Interviewer: A loop tryptophan stands out at this site on our target, the bacterial co-chaperonin GroES.

The target sequence is: MSQIKPLSDYVLIEPMDSQTTTPSGIVIPDTAKEKPQQGRVIAAGPGKTEDGKTTPLQVAVGQVVMYKKWGGTEVRQEGKDYLLVKEEDILAIVEE

The starting antibody Fv is: VH: EVQLVQSGAEVKKPGSSVKVSCKASGGTFSDYDYSWVRQAPGQGLEWMGAIDPLEDITNYAQKFQGRVTITADESTSTAYMELSSLRSEDTAVYYCARKDDSGTSFAYWGQGTLVTVSS VL: NFMLTQPHSVSESPGKTVTISCTRSSGEISTNKVQWYQQRPGSAPTTVIYEDNKRFSGVPDRFSGSIDSSSNSASLTISGLKTEDEADYYCQSSSVGGTSIIFGGGTKLTVL

In silico complex, binder last:
């Protein structure tokens, strides 16, 4: 089975269903624009390397994150769909 | 009451461009995304792309990437779709559409704009 | 991306039940919610079902939607078929992350 190993500052995200609540139980209103995109980090790259220095990512495997609308590249692993997202397009870590 | 009113029908020659407008009323314009969907005669619905006027970002279907430009003007509450390098197979009715507050369904559609591309 | 495949046409008599299928070509049908639209000639589409199985406001309860993971498909079921139900029907879903909107090829329903 092939596994996706993100490079550089990419992360592999398992998207979460659009719900009225976050994993922490906070109710997200149904009004106005589409709800923020959320997902769990399944894998993470080593960080961006510039001039021989690697800047580590601010997100880690297992965390739930919010990411930019229409962000990321769709990828399939073992019949399931994931998103490959650059760290700059991750807006927040959702803490439980 | 939400309404989407589109510009009138157009006849174009191959190789030219067309720009269709979609004026929205009944709500705050920038609170919603606006999509463009076309339908060739006797054919199905085909999503072309969308704009988020608040964040000023666009999302285009791969088939139309490089030929379609979607813009919005908040001051007039109007979205625009421009399709360039027109061919005869671009002959279609072009709809603008907006989702309802659930964010899943295209609940509101314009009346459609027929664009005919003929030599 | 993926395709949503619908039968080109279906027909049934008034009072009967019809089911229109919508099969997803790759990835799981349950990845994103499925909508169903009705389109009469000369008119824009209108929503019938959203989020797999929810009826849009004003839609009669003889319209229902369902998901079948084993066949990787969604279905629109219309019971008590009326002549006014004669229309084209489209399923619609999104890619993961919402970056693409995909419509099925459409189904012409004839009520005879």
């Amino acid at each position: 089975m092939s596994q996706i190993k993100p490079l550089s500052d990419y992360v592999l995200i398992e998207p979460m269903d659009s719900q009225t609540t976050t994993p922490s139980g906070i109710v997200i209103p149904d009004t106005a624009k589409e709800k923020p995109q959320q997902g769990r980090v399944i894998a993470a790259g080593p960080g961006k390397t510039e001039d021989g220095k690697t800047t580590p990512l601010q997100v880690a495997v297992g965390q739930v994150v919010m990411y930019k609308k229409w962000g990321g590249t769709e990828v399939r692993q073992e019949g399931k769909d994931y998103l490959l997202v650059k760290e700059e397009d991750i807006l927040a870590i959702v803490e439980e | 009451e939400v309404q989407l009113v589109q510009s009138g029908a157009e006849v174009k020659k191959p190789g030219s461009s067309v720009k269709v407008s979609c004026k929205a009323s009944g709500g705050t314009f920038s609170d919603y995304d606006y999509s463009w969907v076309r339908q060739a005669p006797g054919q199905g619905l085909e999503w072309m792309g969308a704009i988020d006027p608040l964040e000023d970002i666009t999302n285009y279907a791969q088939k139309f990437q490089g030929r379609v430009t979607i813009t919005a003007d908040e001051s007039t509450s109007t979205a625009y779709m421009e399709l360039s390098s027109l061919r005869s197979e671009d002959t279609a009715v072009y709809y603008c559409a907006r989702k309802d507050d659930s964010g899943t369904s295209f609940a509101y559609w314009g009346q459609g704009t027929l664009v005919t591309v003929s030599s | 991306n993926f395709m949503l495949t619908q039968p080109h046409s279906v027909s049934e008599s008034p009072g009967k039940t019809v089911t229109i299928s919508c099969t997803r070509s790759s990835g799981e049908i349950s990845t994103n919610k499925v909508q169903w639209y009705q389109q009469r000639p000369g008119s824009a589409p209108t929503t019938v079902i959203y989020e797999d199985n929810k009826r849009f406001s004003g839609v009669p309860d003889r319209f229902s939607g369902s998901i079948d993971s084993s066949s990787n498909s969604a279905s629109l079921t219309i019971s008590g078929l009326k002549t006014e139900d004669e229309a084209d029907y489209y399923c619609q879903s999104s890619s993961v992350g919402g970056t693409s909107i995909i419509f099925g090829g459409g189904t012409k329903l004839t009520v005879l």

How do they meet?

Designer: Heavy-chain loops surround that tryptophan, Trp70, while light CDR3 meets Pro15, Glu74 and Asp81. Numbering is sequential along each chain; antibody residues are labelled heavy or light, and the rest are the target's. All structures and outcomes here are computed predictions, untested by experiment. Each variant is made from the parent sequence, the best design so far, which only an improvement replaces.

Interviewer: Are light Ser26 to Glu and light Thr31 to Gln a help, a hindrance, or neither?

Designer: A predicted help, so both are kept. In CDR1, light Glu26 turns a glancing contact with Arg76 into a salt bridge, and the longer light Gln31 reaches Asp81's backbone with a hydrogen bond. Either could be responsible.

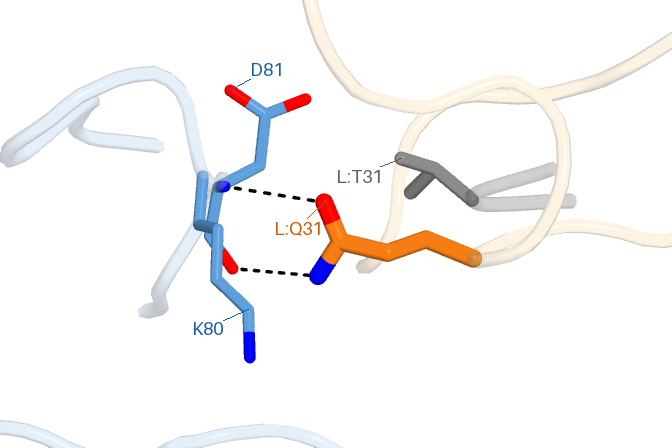
Light Thr31 to Gln, old side chain gray and new orange, with the target's Lys80 and Asp81 in blue. The close-ups each come from a single predicted structure, whose polar contacts are dashed; the discussion ignores those that don't recur across predictions.

Interviewer: Which way, if any, do heavy Tyr32 to Lys and light Val96 to His move binding?

Designer: Sharply downward, in the model. Light Val96 rests against Pro15, Glu74, Asp81 and Leu83; histidine loses Glu74 and Leu83, perhaps fitting less well than compact valine. Heavy Tyr32 has only a marginal contact to lose.

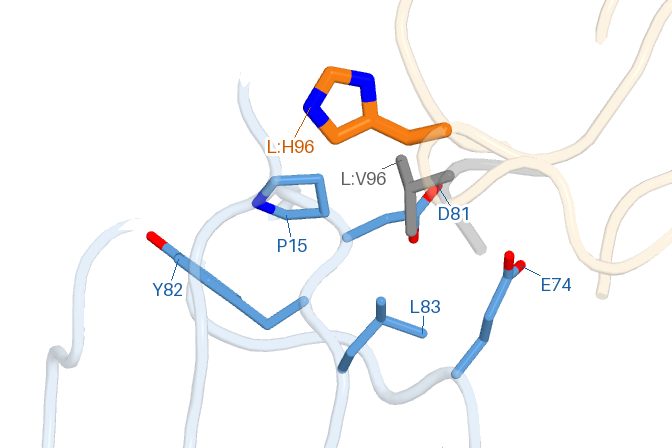
Light Val96 to His, with Pro15, Glu74 and Leu83.

Interviewer: How does heavy Asn59 to Phe with light Gln31 to Arg compare with the parent sequence?

Designer: Its predicted affinity falls far short. Light Arg31 trades the Asp81 backbone bond for a Glu14 salt bridge and approaches Lys80, which may repel it. Heavy Phe59 stays against Trp70, but heavy Ala50 and heavy Asp52 lose their packing there.

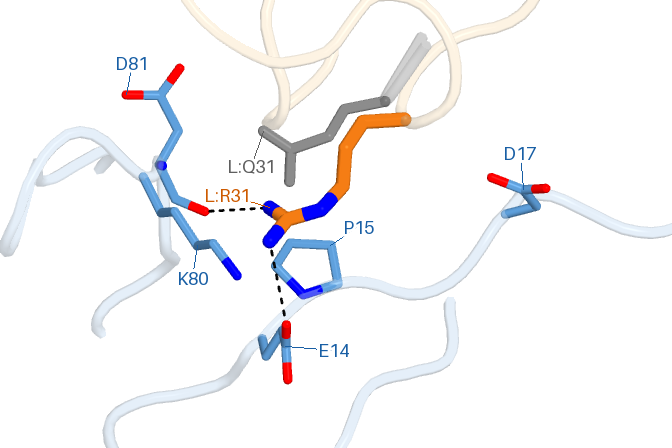
Light Gln31 to Arg, with Glu14, Lys80 and Asp81.

Interviewer: Should heavy Ser30 to Gly with heavy Asp33 to Tyr keep, gain or lose binding?

Designer: It is expected to lose binding. Tyrosine lies against Lys33, Glu34, Lys69 and Trp70, but the salt bridges to Lys69 disappear, as does heavy Ser30's backbone bond to Lys33. Packing apparently fails to compensate.

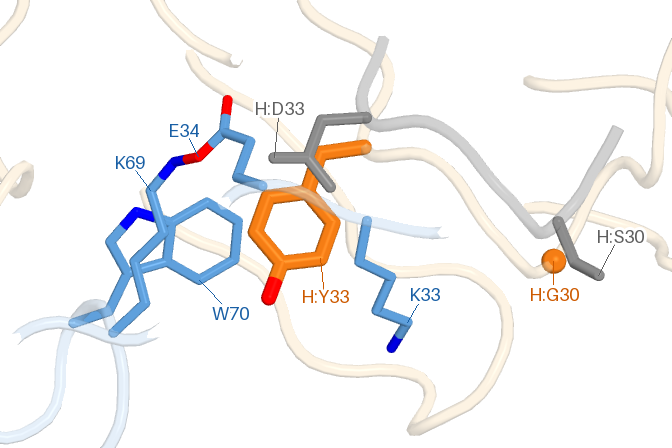
Heavy Asp33 to Tyr and heavy Ser30 to Gly, with Lys33 and Lys69.

Interviewer: Do light Gly97 to Ser and light Gly98 to Lys leave binding unchanged?

Designer: No, predicted binding goes up, and both carry forward. Where glycine hardly engages, light Ser97 hydrogen-bonds to Glu74 through its hydroxyl and to Gln37 and Glu74 through its backbone. Light Lys98 only grazes the target, though its contribution cannot be separated.

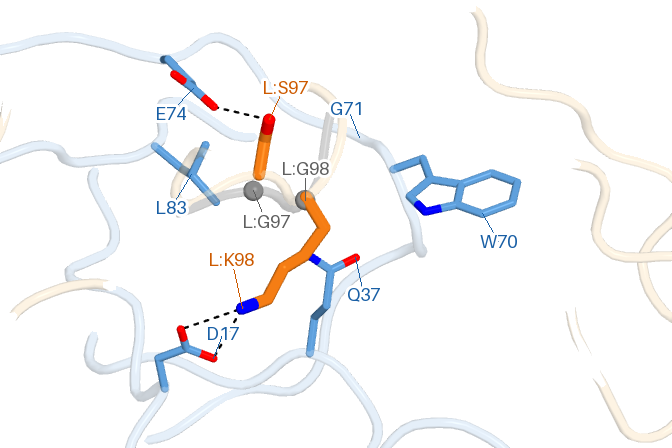
Light Gly97 to Ser and light Gly98 to Lys, with Gln37 and Glu74.

Interviewer: Is light Ser97 to Gln with light Lys98 to Ser a stronger binder or a weaker one?

Designer: A weaker one, as modelled. Glutamine reaches Pro15, Tyr67 and Met16's backbone but abandons the Glu74 bonds, a likely cost. Light position 98 remains peripheral.

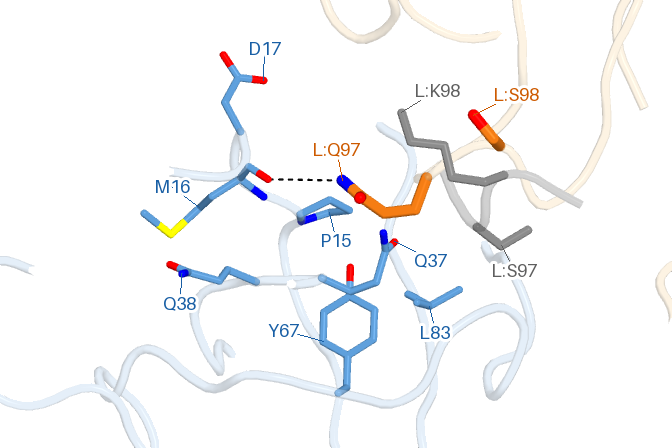
Light Ser97 to Gln and light Lys98 to Ser, with Met16 and Tyr67.

Interviewer: What is your verdict on heavy Thr58 to Val with light Ser95 to Ile?

Designer: A large predicted hindrance. Isoleucine has no hydroxyl to maintain light Ser95's hydrogen bond to Glu74, and neighbouring light Val96 also loses Glu74. Heavy position 58 only brushes Trp70 either way.

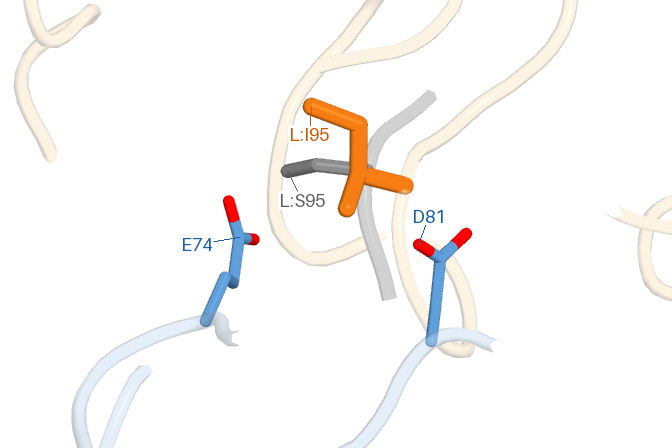
Light Ser95 to Ile, with Glu74 and Asp81.

Interviewer: Where do heavy Ile57 to Tyr and light Val96 to Tyr take binding?

Designer: Far downward, by prediction. Heavy Tyr57 adds Lys68 to its contacts, but light Tyr96 loses Glu74 and Leu83, as histidine does, suggesting a ring is too bulky there. Light CDR1 also loses its packing against Lys80.

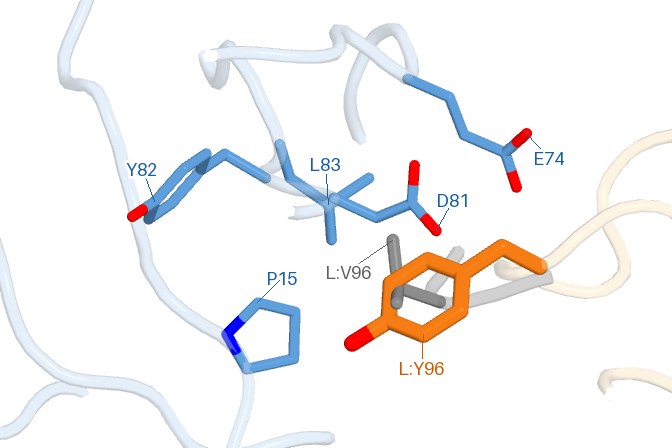
Light Val96 to Tyr, with Pro15, Glu74 and Leu83.

Interviewer: How does light Glu28 to Tyr with light Glu51 to Ser compare in affinity?

Designer: It is predicted to match the parent sequence closely, so neither is kept. Tyrosine preserves the contacts with Gly79 and Lys80 and adds a hydrogen bond to Glu78's backbone, without evident benefit. Light position 51 makes no lasting contact.

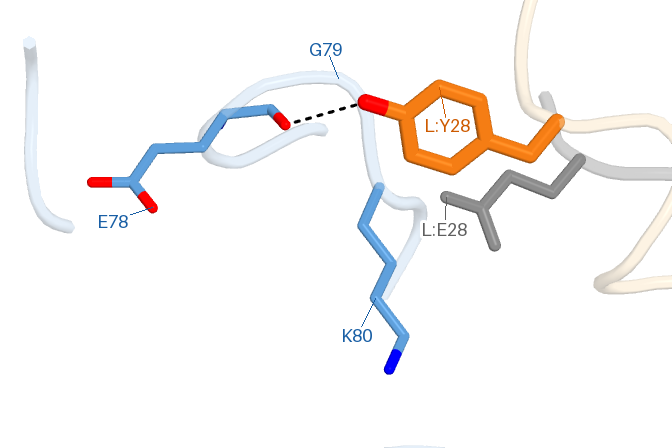
Light Glu28 to Tyr, with Glu78, Gly79 and Lys80.

Interviewer: What do you expect from light Asn32 to Tyr with light Ser97 to Lys?

Designer: I expect a large loss of binding. Light Tyr32 gains a hydrogen bond to Asp81, and light Lys97 one to Gly72's backbone. Serine's side-chain bond to Glu74 goes, however, and lysine forms no salt bridge in its place.

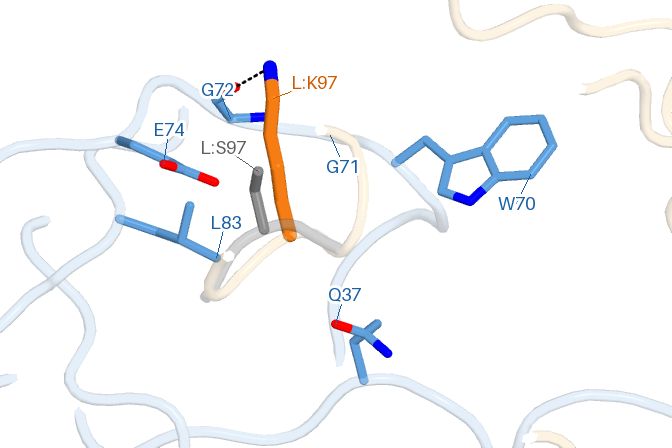
Light Ser97 to Lys, with Gly72, Glu74 and Leu83.

Interviewer: Is binding unchanged by light Val96 to Pro and light Lys98 to Gly?

Designer: No, computed binding drops steeply. Proline also loses Glu74 and Leu83, so valine's branched shape may matter as well as its size. Glycine stays marginal, though either substitution could reshape the loop.

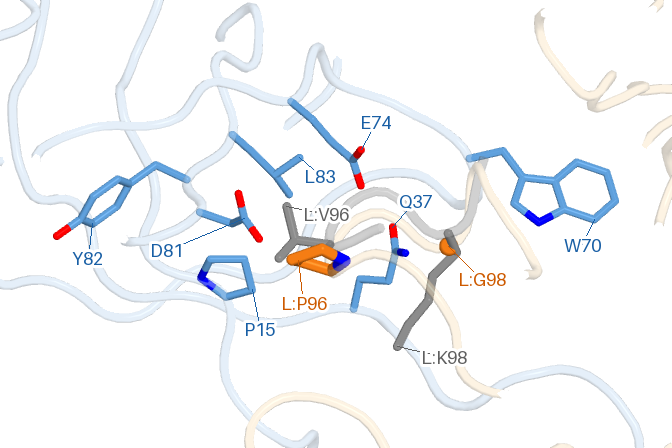
Light Val96 to Pro and light Lys98 to Gly, with Glu74 and Leu83.

Interviewer: Which describes light Gln31 to Arg with light Lys98 to Ser, stronger or weaker?

Designer: Much weaker, in the prediction. Arginine gives up glutamine's hold on Lys80 and Asp81 and merely skims Pro15, while serine contributes little contact. Both variants with this arginine lose the Asp81 backbone bond, which suggests it matters.

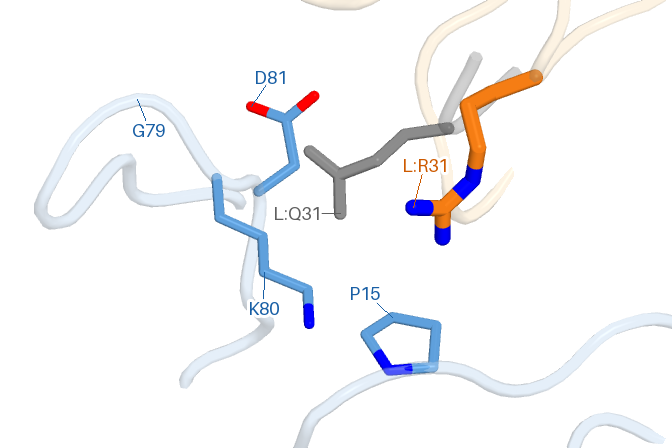
Light Gln31 to Arg, with Pro15, Lys80 and Asp81.

Interviewer: Do light Glu26 to Ser and light Glu28 to Leu help or hinder?

Designer: They are predicted to help, and both enter the parent sequence. The restored serine hydrogen-bonds to Arg76 in place of the salt bridge, and leucine keeps Lys80 but loses Gly79. These contacts do not explain the gain.

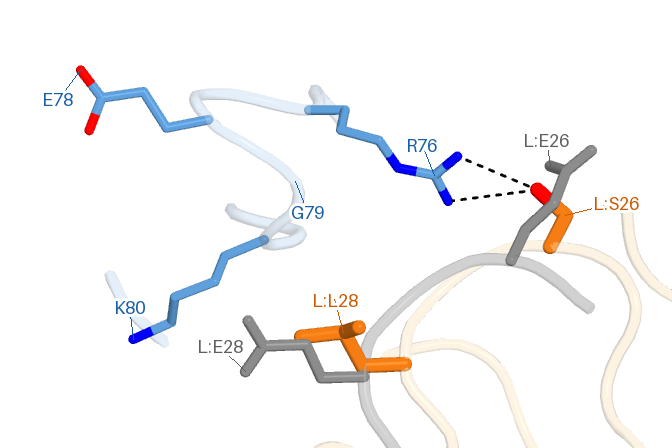
Light Glu28 to Leu and light Glu26 to Ser, with Arg76 and Lys80.

Interviewer: In what direction do light Ser97 to Gly and light Lys98 to Leu move binding?

Designer: Downward, as computed. Glycine bonds to Gln37 and Glu74 through its backbone but lacks serine's hydroxyl. Leucine now rests against Gln37, while light CDR1 loses contacts with Arg76 and Lys80.

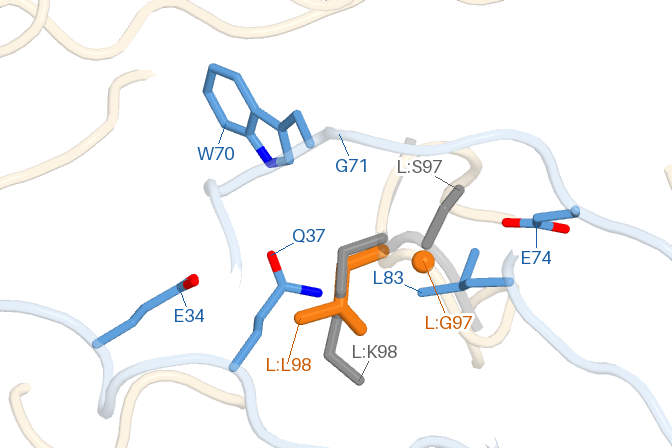
Light Ser97 to Gly and light Lys98 to Leu, with Gln37 and Glu74.

Interviewer: How does heavy Asp31 to Thr with heavy Asn59 to Arg measure up?

Designer: Its modelled affinity is about the same, so the parent sequence stays. Arginine packs against Trp70 as asparagine does, adding a hydrogen bond to that residue's backbone. Heavy position 31 remains at the fringe.

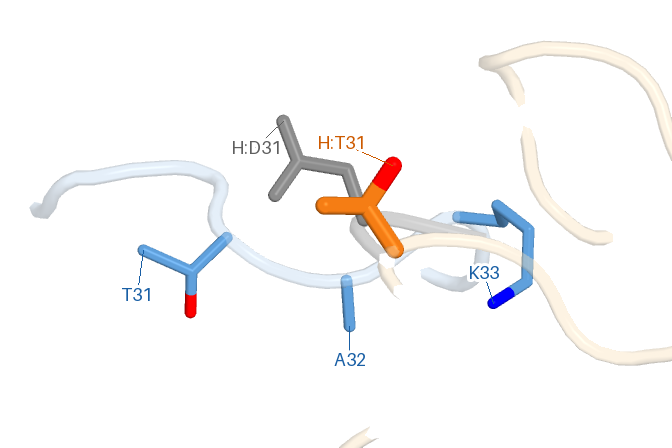
Heavy Asp31 to Thr, with the target's Thr31, Ala32 and Lys33.

Interviewer: Would heavy Ile51 to Leu with light Ser97 to Tyr keep, gain or lose binding?

Designer: It is expected to lose a great deal. Tyrosine spreads across Tyr67, Trp70, Leu83 and their neighbours, yet sacrifices the side-chain bond to Glu74, which may be worth more. Heavy position 51 scarcely meets Trp70 in either form.

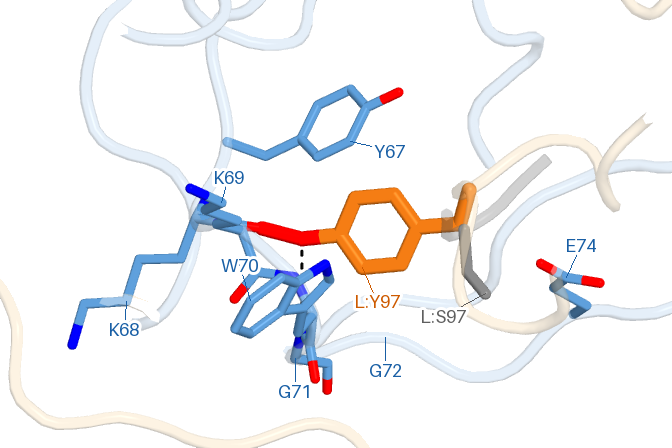
Light Ser97 to Tyr, with Tyr67, Trp70 and Glu74.

Interviewer: Do heavy Tyr32 to Phe and heavy Asp52 to Tyr leave binding unchanged?

Designer: Yes, predicted binding is roughly unchanged, and neither is kept. Phenylalanine loses Ala32, and heavy Tyr52 swaps a Lys69 salt bridge for packing. A new bridge from heavy Asp31 to Lys33 may compensate.

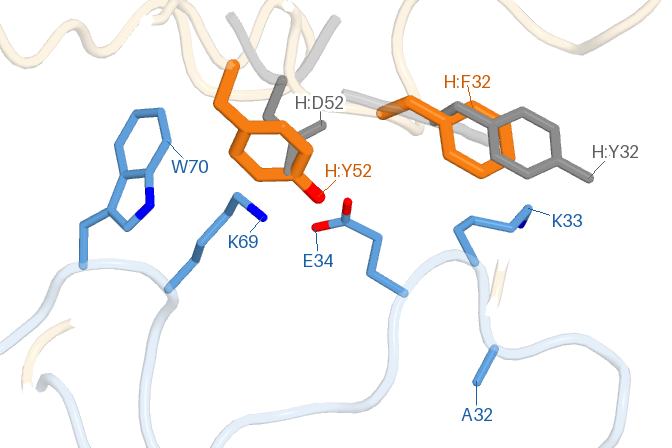
Heavy Asp52 to Tyr and heavy Tyr32 to Phe, with Ala32 and Lys69.

Interviewer: Which design is best overall?

Designer: The one carrying light Glu28 to Leu, light Thr31 to Gln, light Gly97 to Ser and light Gly98 to Lys. It is predicted to bind far better than the start, with a confidently modelled interface.

Its sequence is: VH: EVQLVQSGAEVKKPGSSVKVSCKASGGTFSDYDYSWVRQAPGQGLEWMGAIDPLEDITNYAQKFQGRVTITADESTSTAYMELSSLRSEDTAVYYCARKDDSGTSFAYWGQGTLVTVSS VL: NFMLTQPHSVSESPGKTVTISCTRSSGLISQNKVQWYQQRPGSAPTTVIYEDNKRFSGVPDRFSGSIDSSSNSASLTISGLKTEDEADYYCQSSSVSKTSIIFGGGTKLTVL

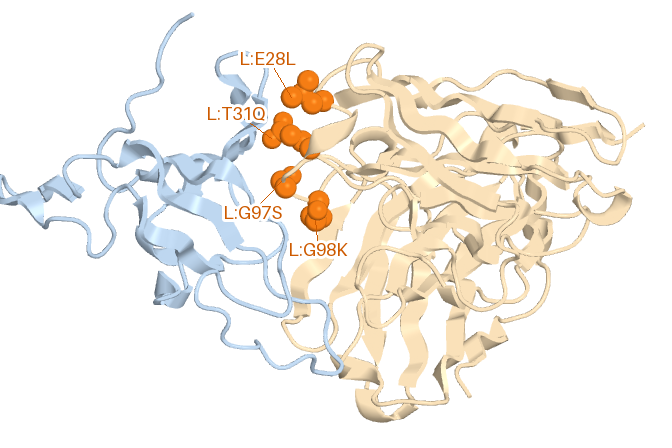
The final complex, target pale blue and binder pale orange, with substituted side chains as orange spheres.

Interviewer: What does this target want from a binder?

Designer: The predictions favor small hydroxyl side chains at light 95 and 97 to hydrogen-bond with Glu74, and valine between them against Pro15 and Leu83. They favor glutamine at light 31 for Asp81's backbone, with light Ser26 and light Leu28 together beside Arg76 and Lys80. Heavy Ala50, heavy Ile57 and heavy Asn59 enclose Trp70, while heavy Asp33 and heavy Asp52 pair with Lys69, the latter acid appearing replaceable.

They disfavor rings or proline at light 96, arginine at light 31, and trading the Glu74 hydrogen bonds for bulk. Because the substitutions come in pairs, each preference is an inference, firmest where different variants agree.